Shaping an antibody against a bacterial plasmid stabilization protein

How does an antibody hold a surface where greasy side chains lie among carboxylates? This site on a bacterial plasmid stabilization protein posed that problem across helices and strands. Covering hydrocarbon generally pays, but polar groups that lose their water need new partners.

The target sequence was: MTYCFHPAAEAEYLECIAWYESKRPGLGFTYLAEFERVMAVVCESPRRYSVEKGPDVRRIGMKRFPYNVLYRETAGAVQVLAVSHHRRRPQYWLGRL

The starting antibody variable domains were: VH: QVQLQESGPGLVKPSETLSLTCTVSGFSVSLFYLHWVRQAPGKGLEWLGVIYGSEFTTYNTPFTSRLTISVDTSKNQFSLKLSSVTAADTAVYYCARTDNFYLLHWGQGTLVTVSS VL: EIVLTQSPDFQSVTPKEKVTITCRASQSNVILYHWYQQKPDQSPKLLIKHAPTLQSGIPSRFSGSGSGTDFTLTINSLEAEDAATYYCQQYSNNRLTFGQGTKLEIK

Residues are numbered sequentially along each chain. None of these antibodies was made or tested, and all structures and binding effects are predictions.

We began in CDR-H1 with heavy-chain Phe32Asn, where the ring had grazed target Thr2, Tyr3 and Ala77. The mutant was predicted to bind more weakly and was dropped. It could not be placed reliably, leaving the cause uncertain.

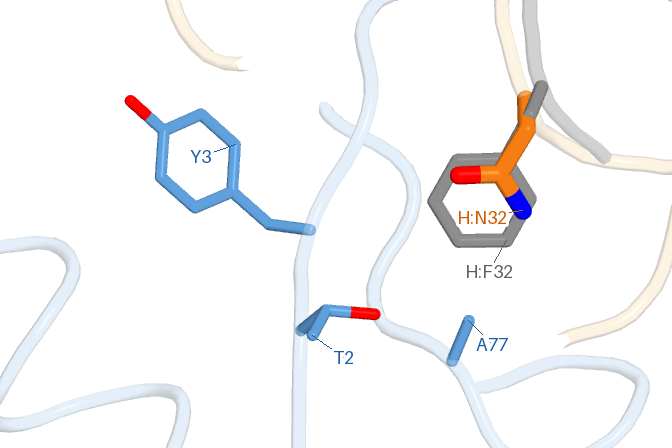
Heavy-chain Phe32Asn near target Thr2, Tyr3 and Ala77, with the old side chain gray, the new one orange and target residues blue. In every panel, a dashed line is a polar contact in that particular model; only those that persist from model to model count as bonds in the text.

Heavy-chain Thr57Arg changed a CDR-H2 residue with no lasting target contact. It was computed to be favorable and was kept. The arginine found no steady partner either, but light-chain Asn94 gained a hydrogen bond to target Glu10, suggesting an indirect effect.

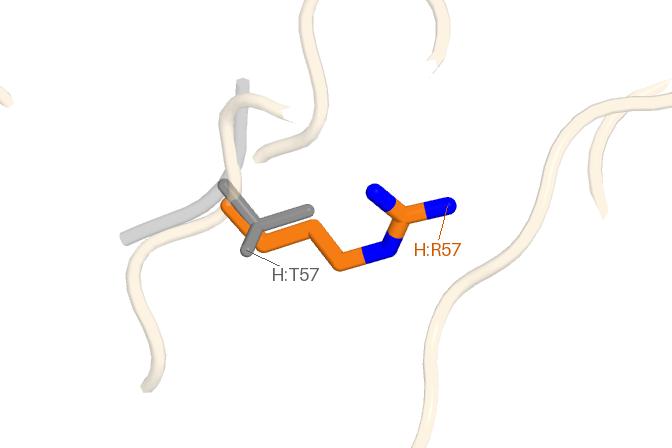
Heavy-chain Thr57Arg, with no target residue close enough to draw.

In CDR-H3, heavy-chain Phe101Leu replaced a ring lying against target Phe5, Glu10, Tyr13 and Leu14. This was predicted to destabilize the complex and was set aside. Leucine missed target Phe5, and hydrogen bonds from heavy-chain Tyr33 and light-chain Asn94 disappeared as other contacts formed. That rearrangement may have mattered more than the ring itself.

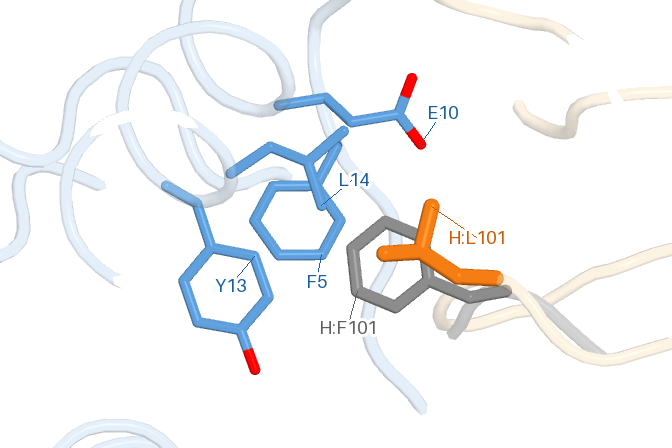
Heavy-chain Phe101Leu with target Phe5, Glu10, Tyr13 and Leu14.

Heavy-chain Arg97Leu altered the base of that loop, where arginine only brushed target Thr2. Predicted binding was far weaker, so arginine stayed. No dependable pose emerged, and so slight a contact hardly explained the loss.

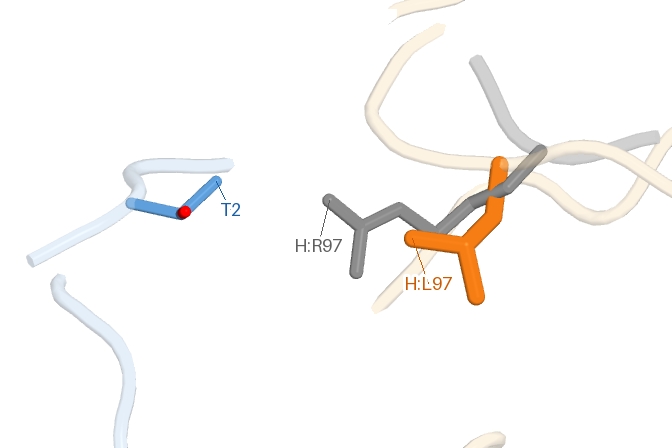
Heavy-chain Arg97Leu beside target Thr2.

Nearby, heavy-chain Asp99Asn neutralized a residue without a steady target partner. The substitution was computed to be unfavorable and was discarded. Asparagine skimmed target Thr2, and heavy-chain Asn100 gained a hydrogen bond to target Glu36. However, those from heavy-chain Tyr33 and light-chain Asn94 again vanished, perhaps because the loops shifted.

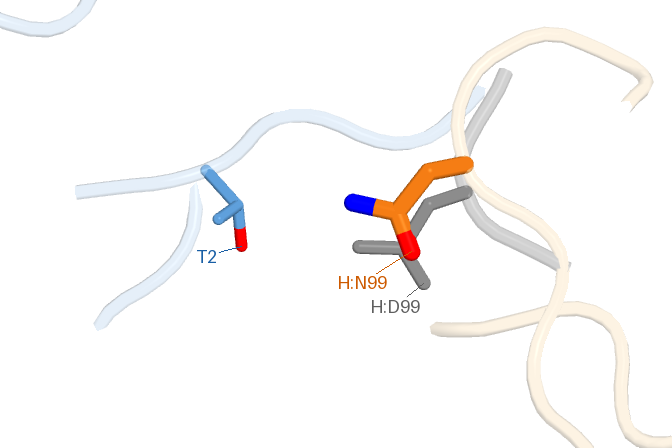
Heavy-chain Asp99Asn beside target Thr2.

Light-chain Asn94Gly removed the CDR-L3 amide that hydrogen-bonded to target Glu10. Predicted binding hardly moved, and asparagine remained. Glycine scarcely reached the glutamate, suggesting that this bond alone was dispensable.

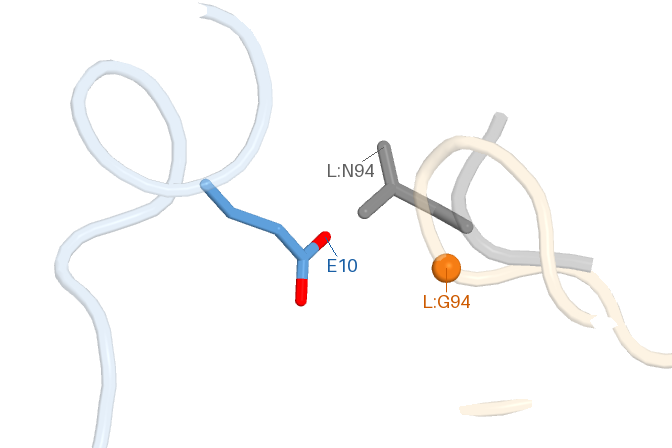
Light-chain Asn94Gly beside target Glu10.

The next mutant paired heavy-chain Leu31Ile with light-chain Asn94Arg. The CDR-H1 leucine had rested on target Thr74 and Ala75, while the asparagine bonded to target Glu10. Predicted to bind more tightly, the mutant became the best design so far. Isoleucine kept the leucine's contacts and added target Cys4, and arginine lightly touched target Pro7 and Glu10. Better packing or charge attraction could have helped, but neither was isolated.

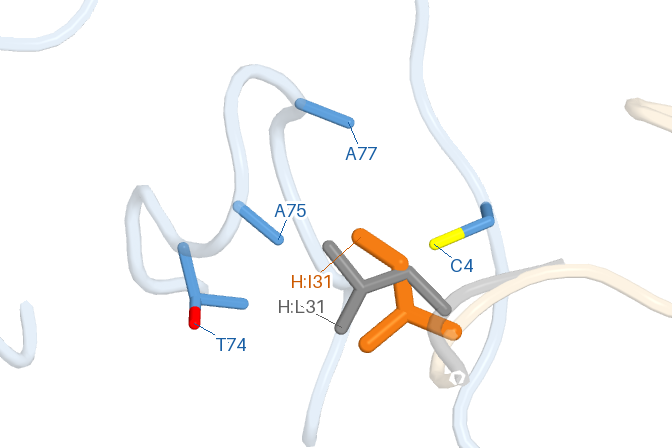
Heavy-chain Leu31Ile with target Cys4, Thr74, Ala75 and Ala77.

Light-chain Ala51Met lengthened a CDR-L2 side chain that grazed target Phe29. The computed effect was neutral, and alanine stayed. Methionine still only grazed the ring. Elsewhere, light-chain Arg94 gained a salt bridge to target Glu10 while light-chain Leu32 left target Leu32, possibly an even trade.

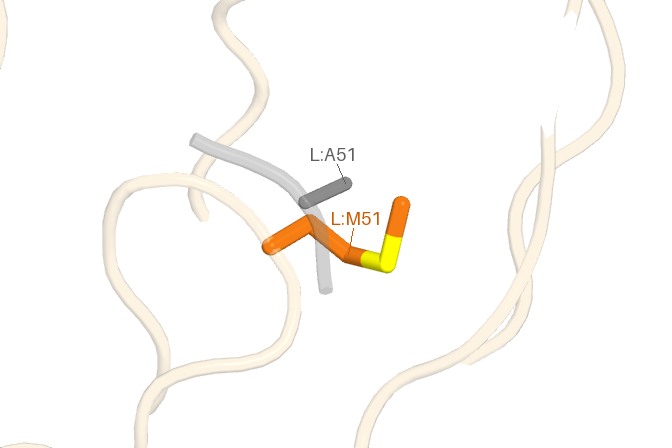
Light-chain Ala51Met, with no target residue close enough to draw.

Back in CDR-H1, heavy-chain Phe32Arg replaced a ring now nestled against target Thr2, Cys4 and Ala77. It was predicted to stabilize the complex and was carried forward. Arginine still lay against target Cys4 and hydrogen-bonded to target Thr2 and the Tyr3 backbone. Its long stem and polar tip probably combined packing and bonding in a way that the shorter asparagine could not.

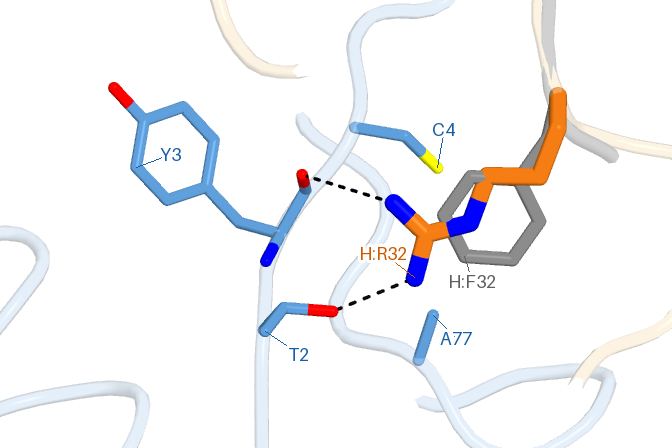
Heavy-chain Phe32Arg with target Thr2, Tyr3, Cys4 and Ala77.

Heavy-chain Thr58Asn changed a CDR-H2 position with no persistent target contact. It left predicted binding about the same and was not kept. Asparagine likewise found no partner, which probably explained the indifference.

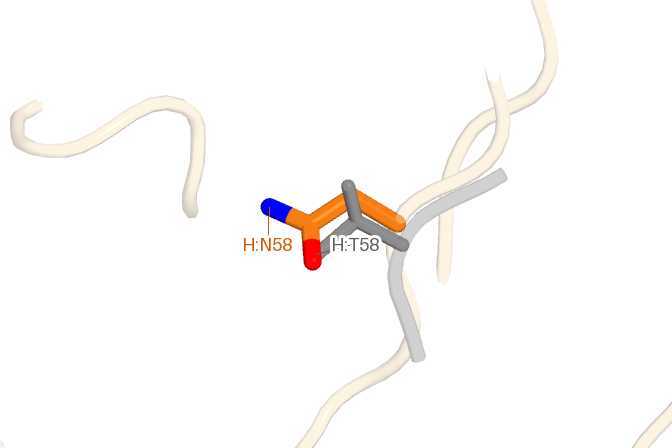
Heavy-chain Thr58Asn, with no target residue close enough to draw.

Heavy-chain Arg97Ala and Phe101Tyr came together, replacing the arginine near target Thr2 and the ring on target Phe5, Glu10, Tyr13 and Leu14. Computed binding roughly matched the best design so far, which stood. Alanine made no steady contact, and tyrosine kept all the ring's partners but target Phe5. Heavy-chain Arg32 lost its contacts, perhaps offset by new packing from heavy-chain Tyr33 and Asp99. Heavy-chain Arg97 thus seemed replaceable here, so leucine's earlier problem there may have been shape.

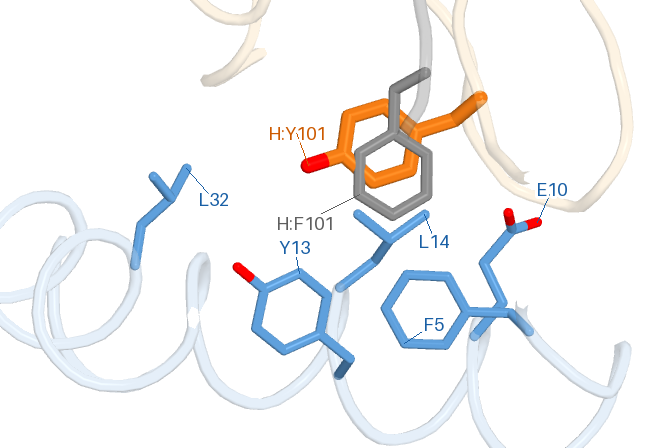
Heavy-chain Phe101Tyr with target Phe5, Glu10, Tyr13, Leu14 and Leu32.

Another mutant combined heavy-chain Arg32Leu with light-chain Ile31Lys. The arginine had engaged target Thr2, Tyr3 and Cys4, and the CDR-L1 isoleucine had covered target Ile17, Ala18, Glu21 and Phe29. The pair was computed to be strongly unfavorable and was dropped. No trustworthy pose resulted. Lost hydrogen bonds, a charge on a largely nonpolar patch, or both could have been responsible.

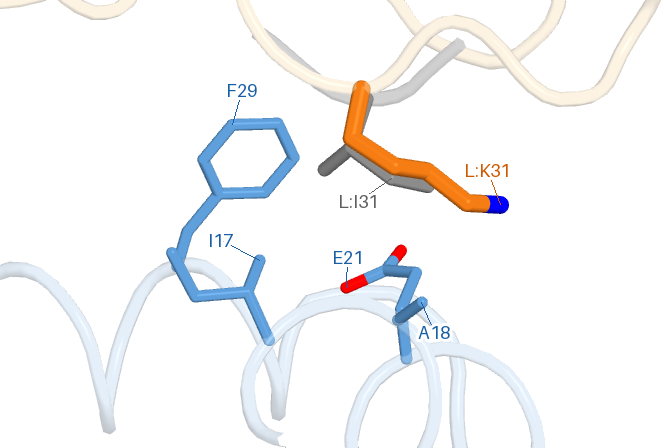
Light-chain Ile31Lys with target Ile17, Ala18, Glu21 and Phe29.

Light-chain His50Ile exchanged a CDR-L2 ring resting on target Leu32. The complex was predicted to be about as stable, and histidine stayed. Isoleucine covered the same leucine, suggesting that simple packing sufficed.

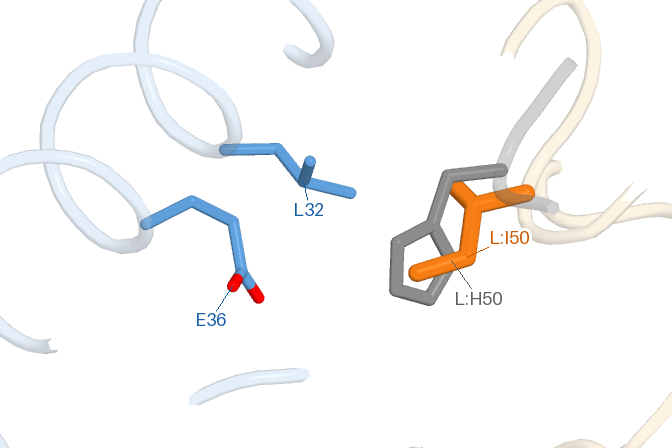
Light-chain His50Ile with target Leu32 and Glu36.

Heavy-chain Arg32Trp and Asn100Phe put aromatic rings at two polar positions. The arginine had hydrogen-bonded to target Thr2 and the Tyr3 backbone while lying on Cys4, and the CDR-H3 asparagine had both bonded to and leaned on target Tyr3. This mutant was predicted to bind far more weakly and was discarded. Tryptophan spread over target Thr2, Tyr3, Cys4 and Ala77, and phenylalanine rested on target Tyr3, but neither made a hydrogen bond. Bulk apparently could not replace polar partners at this end of the target, although the share of each substitution remained unknown.

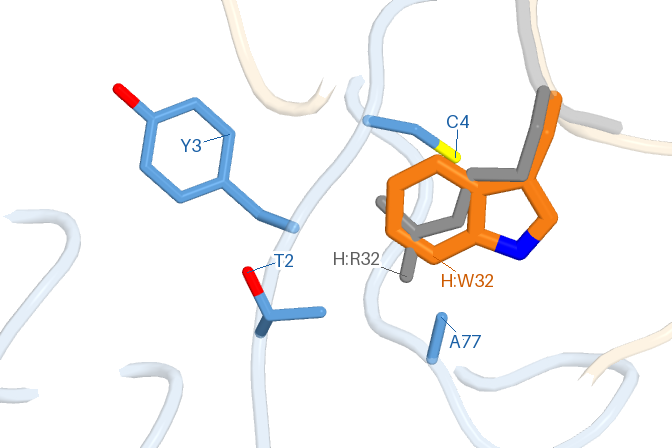
Heavy-chain Arg32Trp with target Thr2, Tyr3, Cys4 and Ala77.

Heavy-chain Tyr33Phe took the hydroxyl from a CDR-H1 residue that hydrogen-bonded to the target Phe5 backbone and leaned on target Pro7. Predicted affinity was essentially unchanged, and tyrosine remained. Phenylalanine lay against target Phe5, Pro7 and Glu10, so packing may have compensated for the bond.

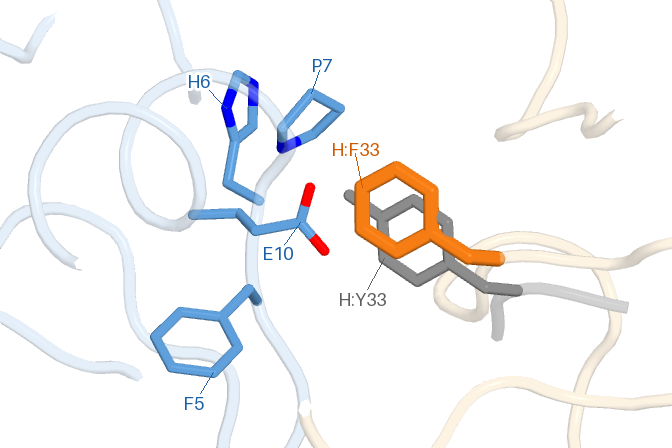
Heavy-chain Tyr33Phe with target Phe5, His6, Pro7 and Glu10.

Heavy-chain Phe101Pro was paired with light-chain Tyr91Ser. The phenylalanine had covered target Phe5, Glu10, Tyr13 and Leu14, while the CDR-L3 tyrosine lay against target Glu10 and hydrogen-bonded to it. Together they were predicted to destabilize the complex greatly, and neither was kept. Proline retained only target Tyr13, and serine had no lasting partner. Heavy-chain Tyr102 settled on target Glu10 and Leu14, and light-chain Ala51 on target Phe29, but heavy-chain Tyr33 lost its bond to the target backbone. Proline may have distorted CDR-H3, or the glutamate may have needed its tyrosine partner. This mutant could not separate the two.

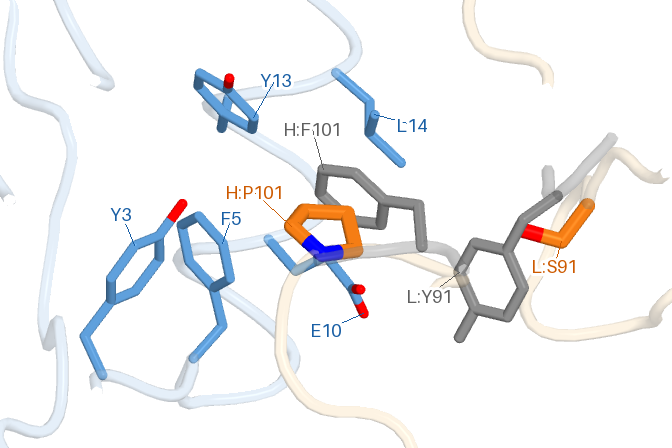
Heavy-chain Phe101Pro and light-chain Tyr91Ser with target Tyr3, Phe5, Glu10, Tyr13 and Leu14.

Heavy-chain Phe101Ser came with light-chain Ser92Leu, changing the same ring on target Phe5, Glu10, Tyr13 and Leu14 and a CDR-L3 serine with no steady target contact. The pair was computed to be favorable and gave the best design so far. Neither new side chain held on to the target. Instead, heavy-chain Tyr33 and Asn100 closed against target Phe5, and that asparagine gained a hydrogen bond to target Tyr13. A small residue may have made room for these neighbors, though an indirect contribution from the leucine could not be excluded.

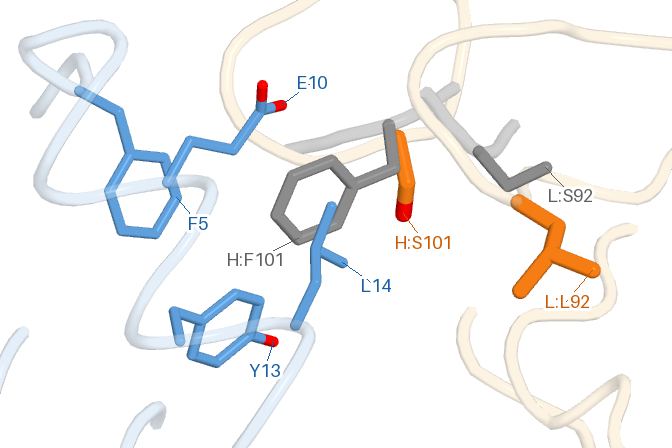
Heavy-chain Phe101Ser and light-chain Ser92Leu with target Phe5, Glu10, Tyr13 and Leu14.

That mutant was the best overall, predicted to bind far more tightly than the starting antibody, with a confidently modelled interface. It carried heavy-chain Leu31Ile, Phe32Arg, Thr57Arg and Phe101Ser, together with light-chain Ser92Leu and Asn94Arg.

Its sequences were: VH: QVQLQESGPGLVKPSETLSLTCTVSGFSVSIRYLHWVRQAPGKGLEWLGVIYGSEFRTYNTPFTSRLTISVDTSKNQFSLKLSSVTAADTAVYYCARTDNSYLLHWGQGTLVTVSS VL: EIVLTQSPDFQSVTPKEKVTITCRASQSNVILYHWYQQKPDQSPKLLIKHAPTLQSGIPSRFSGSGSGTDFTLTINSLEAEDAATYYCQQYLNRRLTFGQGTKLEIK

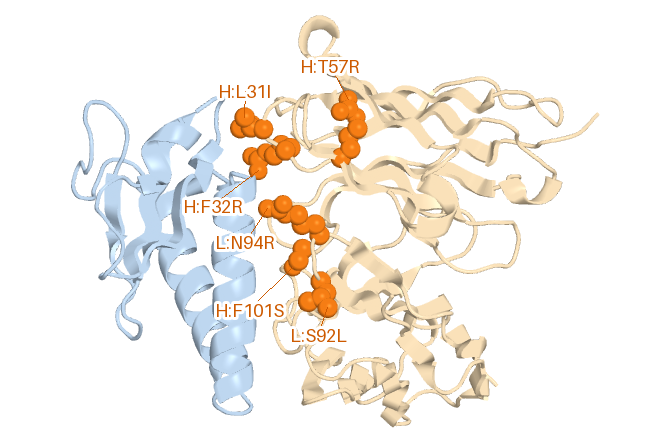
The whole final complex, with the target pale blue, the antibody pale orange and side chains that differ from the start as orange spheres.

So what did this target want from a binder? Around its first strand, the predictions favored hydrogen bonds backed by close packing. Heavy-chain Arg32 bonded to target Thr2 and the Tyr3 backbone, while heavy-chain Asn100 bonded to target Tyr3, Tyr13 and Glu36. Beside them, the modelled interface used a branched hydrocarbon at heavy-chain 31 against target Cys4, Thr74 and Ala75, an aromatic ring at heavy-chain 33 against target Phe5, and heavy-chain Tyr52 at target Pro7 and Gln79.

Along the helices, the favored design offered nonpolar cover, with light-chain Ile31 over target Ile17, Ala18 and Phe29, light-chain Phe71 on that same ring, and light-chain Leu32 and His50 on target Leu32. Target Glu10 received polar partners, a hydrogen bond from light-chain Tyr91 and a salt bridge from light-chain Arg94. Heavy-chain 101 did not need a large ring, at least when serine came with light-chain Leu92.

The predictions argued against asparagine at heavy-chain 32 or 99, and against leucine at heavy-chain 101 or especially 97. They also strongly disfavored three combinations, each judged only as a pair: aromatic rings at heavy-chain 32 and 100, leucine at heavy-chain 32 with lysine at light-chain 31, and proline at heavy-chain 101 with serine at light-chain 91. On the whole, they favored covering the target's hydrocarbon while leaving its polar groups with partners.